The target is putative butyrate kinase 2 from Intestinibacter sp.

Target sequence: MDYHQLNLVVTHLGGGITSSLHSHGRIIDMISDDEGAFSPERAGGLPIQKVIGECMNSGTTYKDMMRKVQRQGGLMDHLATTDLREVEHRILEGDEYAKLVYDAMALNVSKDIARLSTVVNGQVDAIILTGGIAYSRPFTAEVTQRVKWIAPVKILAGENEMEALAHGALRVLRGEEEAHTYTFQPLENC

Starting minibinder sequence: MSKEDQIIVSILAARVMSLVGTDDPDDPRYQRQFRQGLRIVERLDDQDDPVVRGLRSQLQSLLR

The two are predicted to dock like this:
Amino acid sequence: MDYHQLNLVVTHLGGGITSSLHSHGRIIDMISDDEGAFSPERAGGLPIQKVIGECMNSGTTYKDMMRKVQRQGGLMDHLATTDLREVEHRILEGDEYAKLVYDAMALNVSKDIARLSTVVNGQVDAIILTGGIAYSRPFTAEVTQRVKWIAPVKILAGENEMEALAHGALRVLRGEEEAHTYTFQPLENC
Amino acid sequence: MSKEDQIIVSILAARVMSLVGTDDPDDPRYQRQFRQGLRIVERLDDQDDPVVRGLRSQLQSLLR
């Protein structure tokens, strides 16, 4: 039996953003997409007293409130899009508010990773960024800059098949492939 | 478990977590991925490891 055990932070960057801390292959702490960082579609963690006020005083329904926080939050709420490429285009054209929101999302993701690292006293062997947003070099570079002091950051972009995702992660962690660009198959029109 | 199996199990577990959060686990796209995950887990060397058994059981419970 192998006595060396790995501590990994895995962050999925999709319409919702989730992060988990794995020790010996087991999830020992996690940050779900309804807490922590806001994401393209999800509001993330919100001040609970303000949420209570909105539910009690606005005439909203459970269904409408759930839609608001699960599908109309985050980037959609602030910028009316869930498409990070569109946000990046607006930033290149000088949209300062788009830049602020974009940087805030990257900062929030970075805080989630750092928060999880405390569970193992910072003894993290690798931080893995995956999901569709992991294709964004500017976004992942910003997150990497903020968390690389914790552990090496490995990029495993895509929403692809589990078998090739796991296989690709092995190659990235062994240093056999460039971390920021791995995709598990040539993509058609996903 | 070997280091390699720890990496595989961790990536699979993280992916399962991301798919079953607020989304419908019965979605055919997710069902395909759960089947793939189960095939991978069933090929790991240490089938009696508690983490491997737990992930296998979770994937089995998610399949329709």

All structures and binding outcomes described here are computed predictions rather than measurements.

## Mutant 1

Would you keep or drop a binder carrying Ala14His?

Result: Keep it; predicted binding improves, and it becomes the current lead.

Ala14, on the binder's first helix, touches only target Val10. Histidine keeps that contact, reaches target Thr18 and Ser19, and hydrogen-bonds to Thr18 and Ser20. Its polar ring probably suits this hydroxyl-rich strand, filling space that alanine leaves empty.

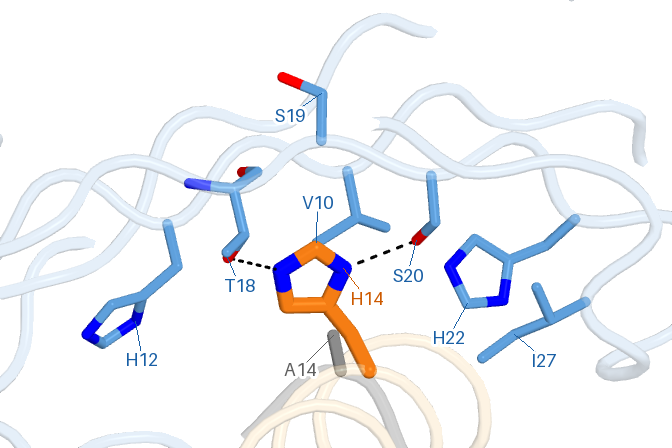
Ala14His, with the old side chain gray, the new one orange, and target residues including Val10, Thr18 and Ser20 blue. In every panel, a dashed line is a polar contact in that particular model; some don't hold up in repeat predictions, and the text doesn't count them.

## Mutant 2

With Arg15Tyr, would you expect a stronger or weaker binder?

Result: Much weaker, the prediction says.

In the current lead, Arg15 on the first helix lies against target Met162 and Leu165. With tyrosine, the binder cannot be placed reliably. A rigid ring may fit poorly where arginine's flexible chain can bend along the surface.

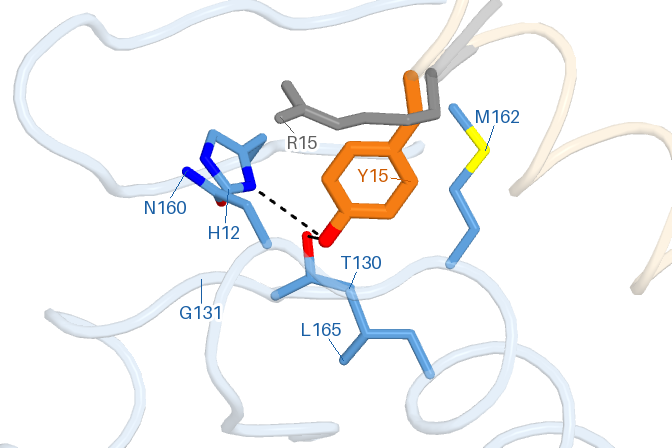
Arg15Tyr beside target Asn160, Met162 and Leu165.

## Mutant 3

What is your best estimate: does Lys3Arg + Leu12Val + Ala13Gly + Val51Lys strengthen, weaken or preserve binding?

Result: It weakens predicted binding greatly.

In the current lead, Lys3 meets target His4 and Leu6, Leu12 meets Met162, Ala13 meets Ile27, and Val51 meets Gly25 and Arg26. The mutant has no dependable bound position. Lost nonpolar packing or a helix loosened by glycine could be responsible.

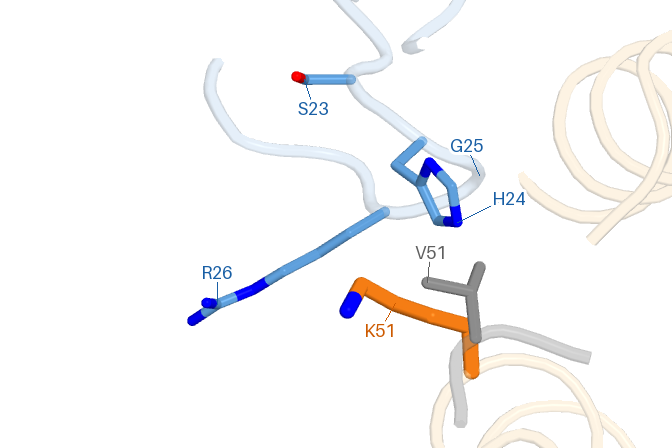
Val51Lys near target His24, Gly25 and Arg26.

## Mutant 4

Does Ile7Trp + Ser10Asn make this a better binder?

Result: No, it is predicted to be far worse.

On the binder's first helix, Ile7 rests against target Leu6 and Leu173, and Ser10 against target His22. Both replacements are larger, so crowding is plausible, though there is no trustworthy complex to show it.

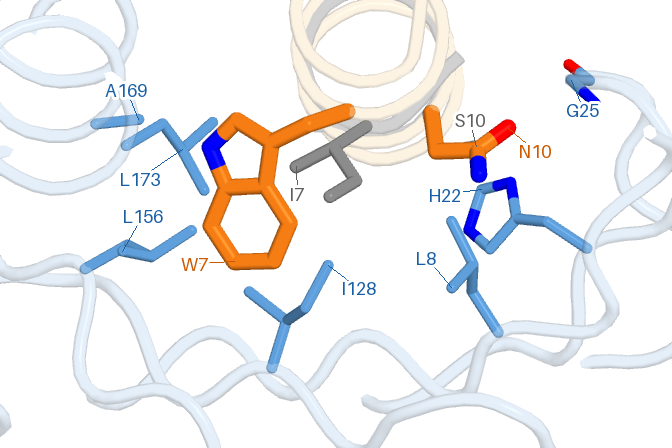
Ile7Trp + Ser10Asn overlaid on the current lead's pose, near target His22, Ala169 and Leu173.

## Mutant 5

Would you keep or drop Lys3Pro + Gln6Glu + Ile7Phe + Arg32Asn?

Result: Drop it; predicted binding suffers badly.

Binder Lys3, Gln6 and Ile7 gather around target Leu6, with Gln6 hydrogen-bonding to the target backbone, while binder Arg32 pairs with target Glu161. The mutant's placement is uncertain. Asparagine cannot keep that salt bridge and phenylalanine adds bulk, but the four effects cannot be separated.

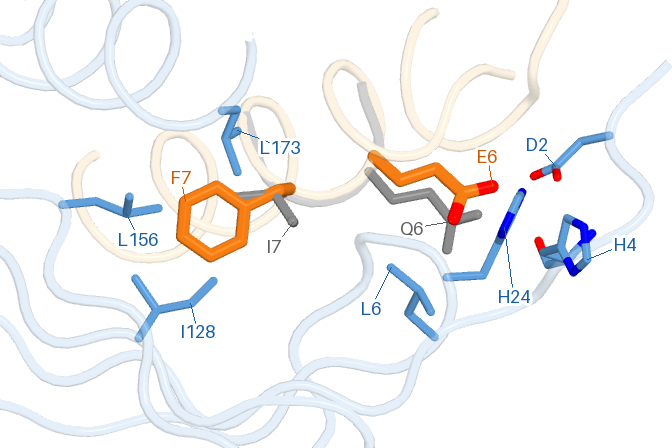
Ile7Phe and Gln6Glu overlaid on the current lead's pose, near target His4, Leu6 and Leu173.

## Mutant 6

Would Gly37Phe give a stronger or weaker binder?

Result: Far weaker, as modelled.

Gly37, on the binder's second helix, only grazes target Met162. Phenylalanine gains contact with target Glu161, but the binder shifts, and its Met1, Lys3 and Val9 lose target His24, His4 and Gly25, respectively. The original arrangement seems to leave no room for a ring here.

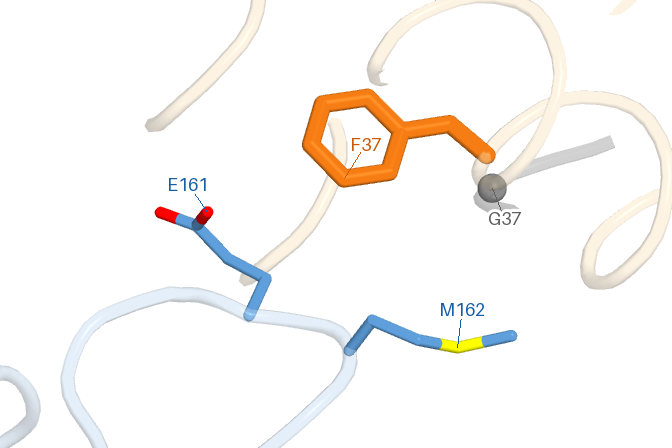
Gly37Phe beside target Glu161 and Met162.

## Mutant 7

Would you estimate that Arg15Met + Asp49Arg strengthens, weakens or preserves binding?

Result: It weakens binding sharply, by this prediction.

Binder Arg15 contacts target Met162 and Leu165, while Asp49, in a binder loop, brushes target His24. No convincing complex emerges for the mutant. Methionine is flexible but lacks arginine's charged tip, which may matter, as may the charge reversal at position 49.

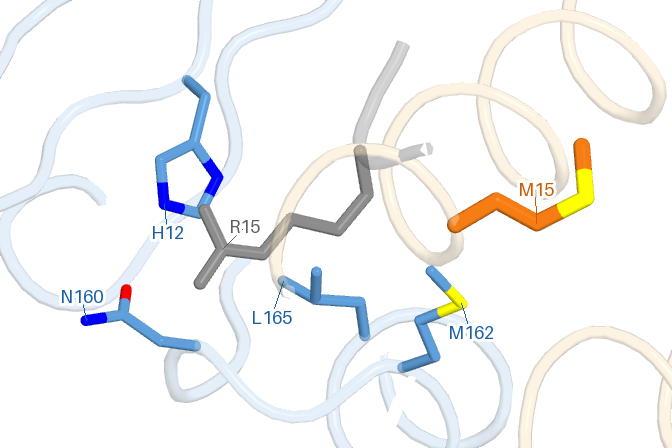
Arg15Met overlaid on the current lead's pose, near target Asn160, Met162 and Leu165.

## Mutant 8

Does Lys3Arg + Gln6Ala + Arg15Ala + Leu63Ile improve the binder?

Result: No, predicted binding is worse.

Binder Ala6 loses glutamine's hydrogen bonds to the backbone of target His4 and Leu6, and Ala15 trades target Met162 and Leu165 for Glu161. The binder shifts, and its Glu4 loses a salt bridge to target Arg174. A new hydrogen bond from Arg3 to the backbone of target Asp125 apparently cannot compensate. Binder position 63 makes no lasting contact either way.

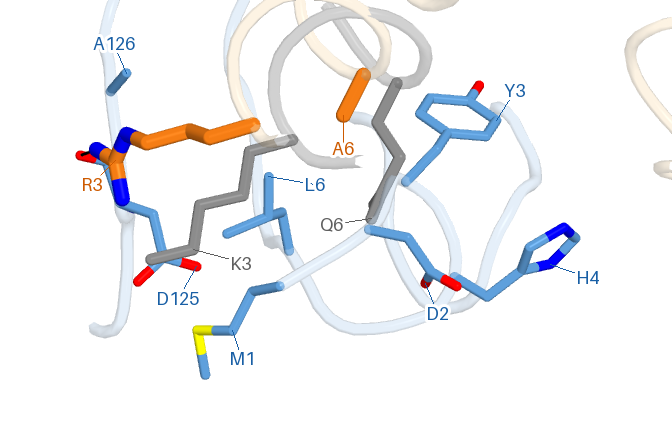
Gln6Ala and Lys3Arg near target Tyr3, His4, Leu6 and Asp125.

## Mutant 9

Is Glu4Arg + Leu12Phe + Ile40Arg + Pro50Leu one to keep or drop?

Result: Drop it; computed binding falls steeply.

Binder Glu4 pairs with target Arg174, Leu12 touches target Met162, and Ile40 touches target Glu163, while Pro50 has no regular partner. The mutant finds no reliable placement. Arginine at position 4 could repel target Arg174, although that is only one possible cause.

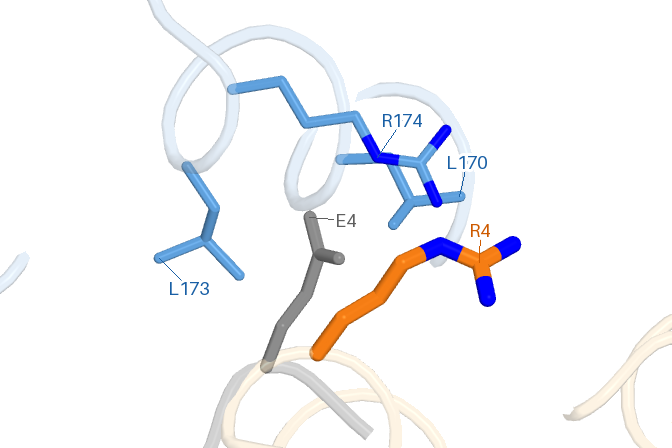
Glu4Arg overlaid on the current lead's pose, near target Leu170, Leu173 and Arg174.

## Mutant 10

After Leu12Ala + Leu19Phe, would you call the binder stronger or weaker?

Result: Much weaker, according to the prediction.

On the binder's first helix, Leu12 leans on target Met162, which Leu19 only just reaches. Alanine probably gives up that hydrophobic contact, and phenylalanine may be awkward to accommodate, but the mutant complex is too uncertain to tell.

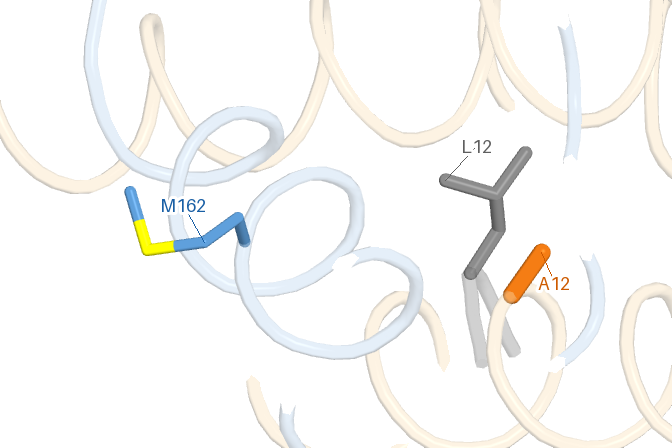
Leu12Ala beside target Met162.

## Mutant 11

By your estimate, does Lys3Tyr + Glu4Tyr + His14Arg + Gln36Arg strengthen, weaken or preserve binding?

Result: It weakens modelled binding severely.

Several polar links are at stake: binder Glu4 to target Arg174, His14 to target Thr18 and Ser20, and Gln36 to target Glu161 and the adjoining backbone. Binder Lys3 also touches target His4 and Leu6. Disturbing all of these may explain why no clear binding arrangement remains.

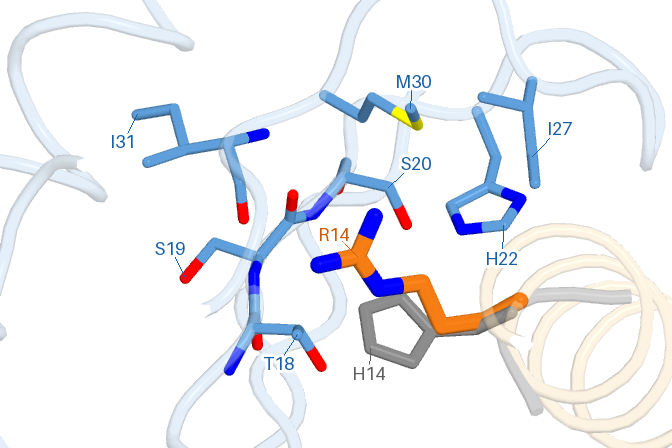
His14Arg overlaid on the current lead's pose, near target Thr18, Ser19 and Ser20.

## Mutant 12

Does Ile11Leu + Thr22His make a better binder?

Result: Yes, in the prediction it does, and both substitutions join His14 in the current lead.

Binder Leu11 keeps isoleucine's contacts with target Ile128 and Leu165 and adds Val10 and Leu156. Branching farther from the backbone may suit this hydrophobic pocket. Binder Ile8 moves from target Leu170 to Ala166 and Ala169, while binder Glu4 loses its salt bridge. The binder's new His22, in a loop, merely skims target Asp33, but its contribution cannot be separated from leucine's.

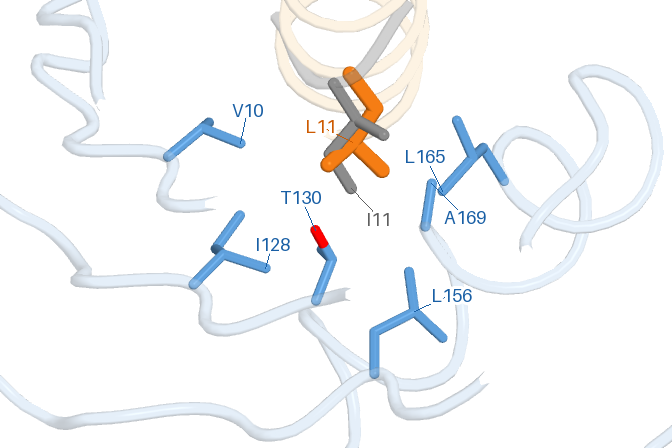
Ile11Leu among target Val10, Ile128, Leu156 and Leu165.

## Mutant 13

Would you keep or drop Met17Trp + Gly54Glu?

Result: Either way; predicted binding hardly shifts, and the current lead stays.

Binder Trp17 retains methionine's contact with target Met30 and exchanges Ser20 and Ile27 for Thr18, Ser19, Ile31 and Ser32. On the third helix, Glu54 forms a salt bridge with target Arg26, where glycine has no steady partner. These contacts do not explain the lack of gain.

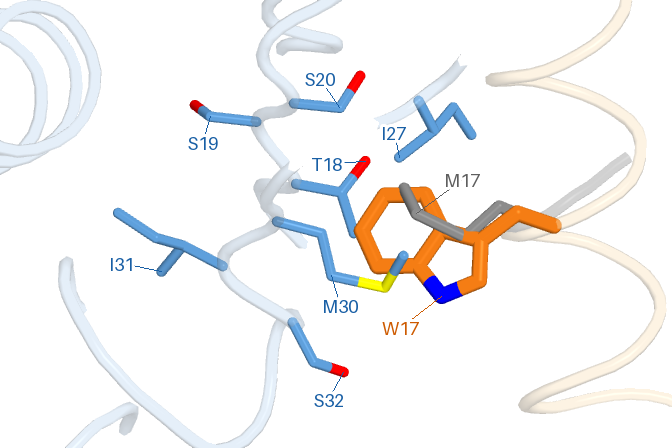
Met17Trp near target Thr18, Met30, Ile31 and Ser32.

## Mutant 14

Would Ser2Arg + Val9Pro + Val16Ala + Val51Glu leave the binder stronger or weaker?

Result: Far weaker, as computed.

Binder Val9 and Val51 cover target Gly25, Val16 meets target Met162, and Ser2 lightly touches target Asp2. The mutant cannot be positioned with confidence. Proline may distort the first helix, and the other valine replacements may cost nonpolar packing.

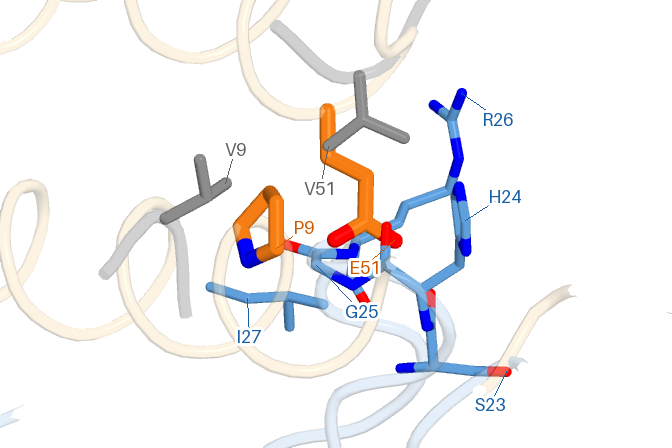
Val51Glu and Val9Pro overlaid on the current lead's pose, near target His24, Gly25 and Arg26.

## Mutant 15

What is your estimate for Ser2Tyr + Glu4Ile: is binding strengthened, weakened or preserved?

Result: Greatly weakened, by this prediction.

Binder Ile4 touches target Ala169 and Leu170 as well as Leu173, glutamate's partner, while Tyr2 makes no stable contact. However, binder Ile7 and Ile8 both lose target Ala169, and Ile7 also loses Val172. The new packing may come at its neighbours' expense, though that hardly explains so large a decline.

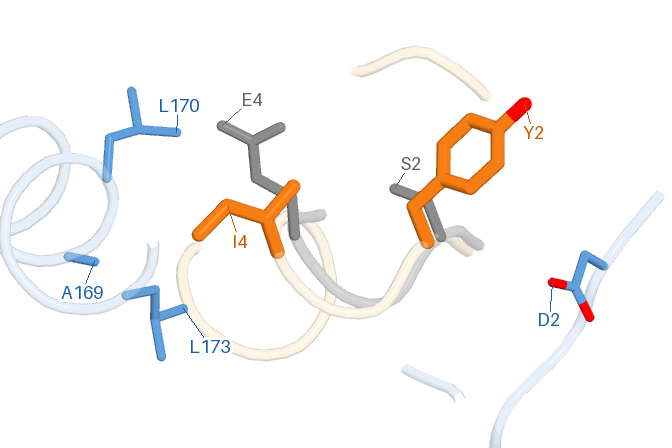
Ser2Tyr + Glu4Ile with target Asp2, Ala169, Leu170 and Leu173.

## Mutant 16

Is the binder better with Glu4Trp + Ser10Thr + Leu11Tyr + Val16Tyr?

Result: No, it is expected to bind far worse.

The original residues meet target Leu173, His22, the pocket around Ile128, and Met162, respectively. Every replacement is larger, and Tyr11 brings a hydroxyl to a nonpolar site. Overfilling is a reasonable guess, but no credible complex is available to check.

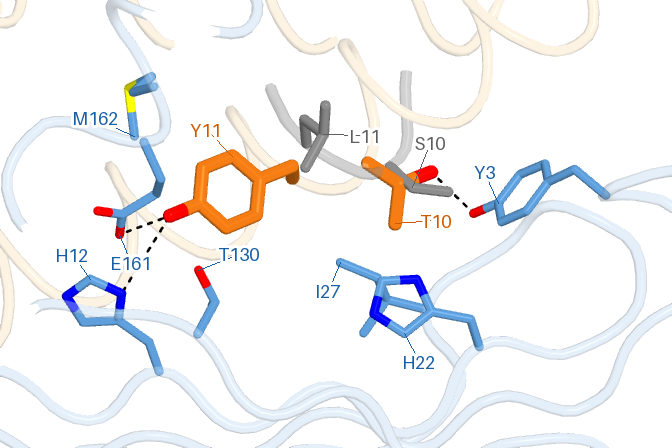
Leu11Tyr and Ser10Thr with target His12, His22, Thr130 and Met162.

## Mutant 17

Would you keep or drop Val16Thr + Met17Trp + Ser18Glu + Gly54Glu?

Result: Keep it; predicted binding improves, and all four substitutions enter the current lead.

Binder Ser18 scarcely reaches target Thr18, whereas the longer Glu18 hydrogen-bonds to both Thr18 and His12. Binder Trp17 again lies along target Met30 to Ser32, Glu54 pairs with target Arg26, and Thr16 eases away from target Met162. Binder Ser10 also gains a hydrogen bond to target His22.

Since Met17Trp + Gly54Glu alone changes little, the gain appears to need Val16Thr, Ser18Glu or both. Glutamate's new bonds offer a plausible explanation, though it is never tested separately.

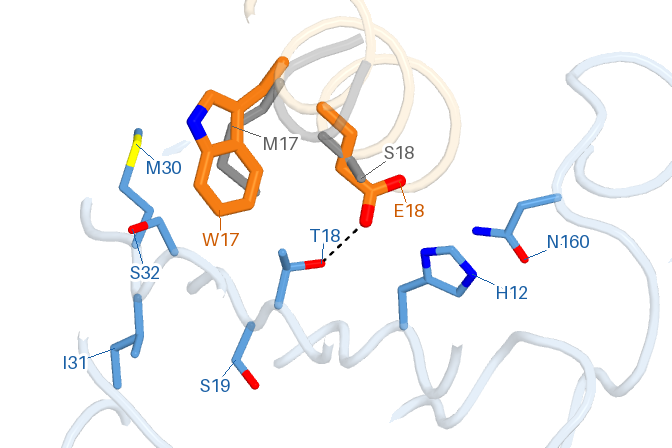
Met17Trp and Ser18Glu near target His12, Thr18, Met30 and Ser32.

## Mutant 18

With Met1Arg + Arg15Leu + Gln33Glu + Leu59Met, is the binder stronger or weaker?

Result: Much weaker in the prediction, so the current lead stands.

Binder Leu15 preserves arginine's packing but loses its hydrogen bond to the backbone of target Asn160. Binder Glu33 puts a negative charge near target Glu161, and Arg1 gives up methionine's contact with target His24. Together these costs may outweigh gains such as binder Met59 reaching target Met162 and binder Glu4 recovering its salt bridge.

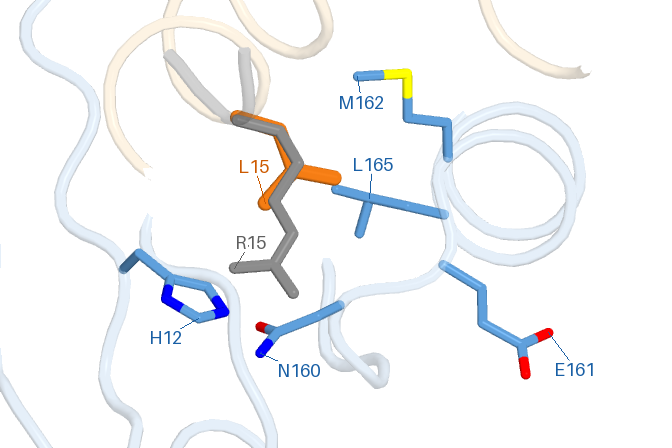
Arg15Leu beside target Asn160, Glu161, Met162 and Leu165.

## What this target wants

The best design is mutant 17, with a confidently modelled interface and far better predicted binding than the start. It carries Ile11Leu + Ala14His + Val16Thr + Met17Trp + Ser18Glu + Thr22His + Gly54Glu.

Final sequence: MSKEDQIIVSLLAHRTWELVGHDDPDDPRYQRQFRQGLRIVERLDDQDDPVVRELRSQLQSLLR

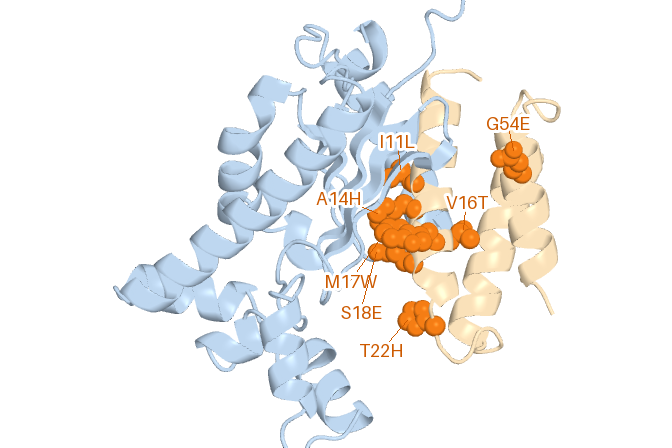
The whole final complex, with the target pale blue, the binder pale orange and side chains that differ from the start as orange spheres.

The predictions favor a binder whose first helix carries most of the interface. Its hydrophobic stretch uses medium-sized aliphatic side chains: Ile7 and Ile8 against target Ala169, Leu11 among target Val10, Leu156 and Leu165, and Leu12 on target Met162. Farther along, they favor polar groups long enough to hydrogen-bond to the target's strands. His14, bonding to target Thr18 and Ser20, is the only gain shown in isolation, while Glu18, bonding to target His12 and Thr18, has support as part of a group. Binder position 17 accepts methionine or, alongside Glu54, tryptophan.

Around this core, the predictions favor keeping binder Gln6 and Arg15 for their bonds to the target backbone, Arg32 and Gln36 as partners for target Glu161, and Val9 and Val51 over target Gly25. They disfavor tyrosine at binder position 15 and phenylalanine at 37. Less certainly, because the substitutions come in groups, they argue against aromatic rings at 7 and 11, resizing Leu12, proline or glycine in the first helix, and negative charge beside target Glu161.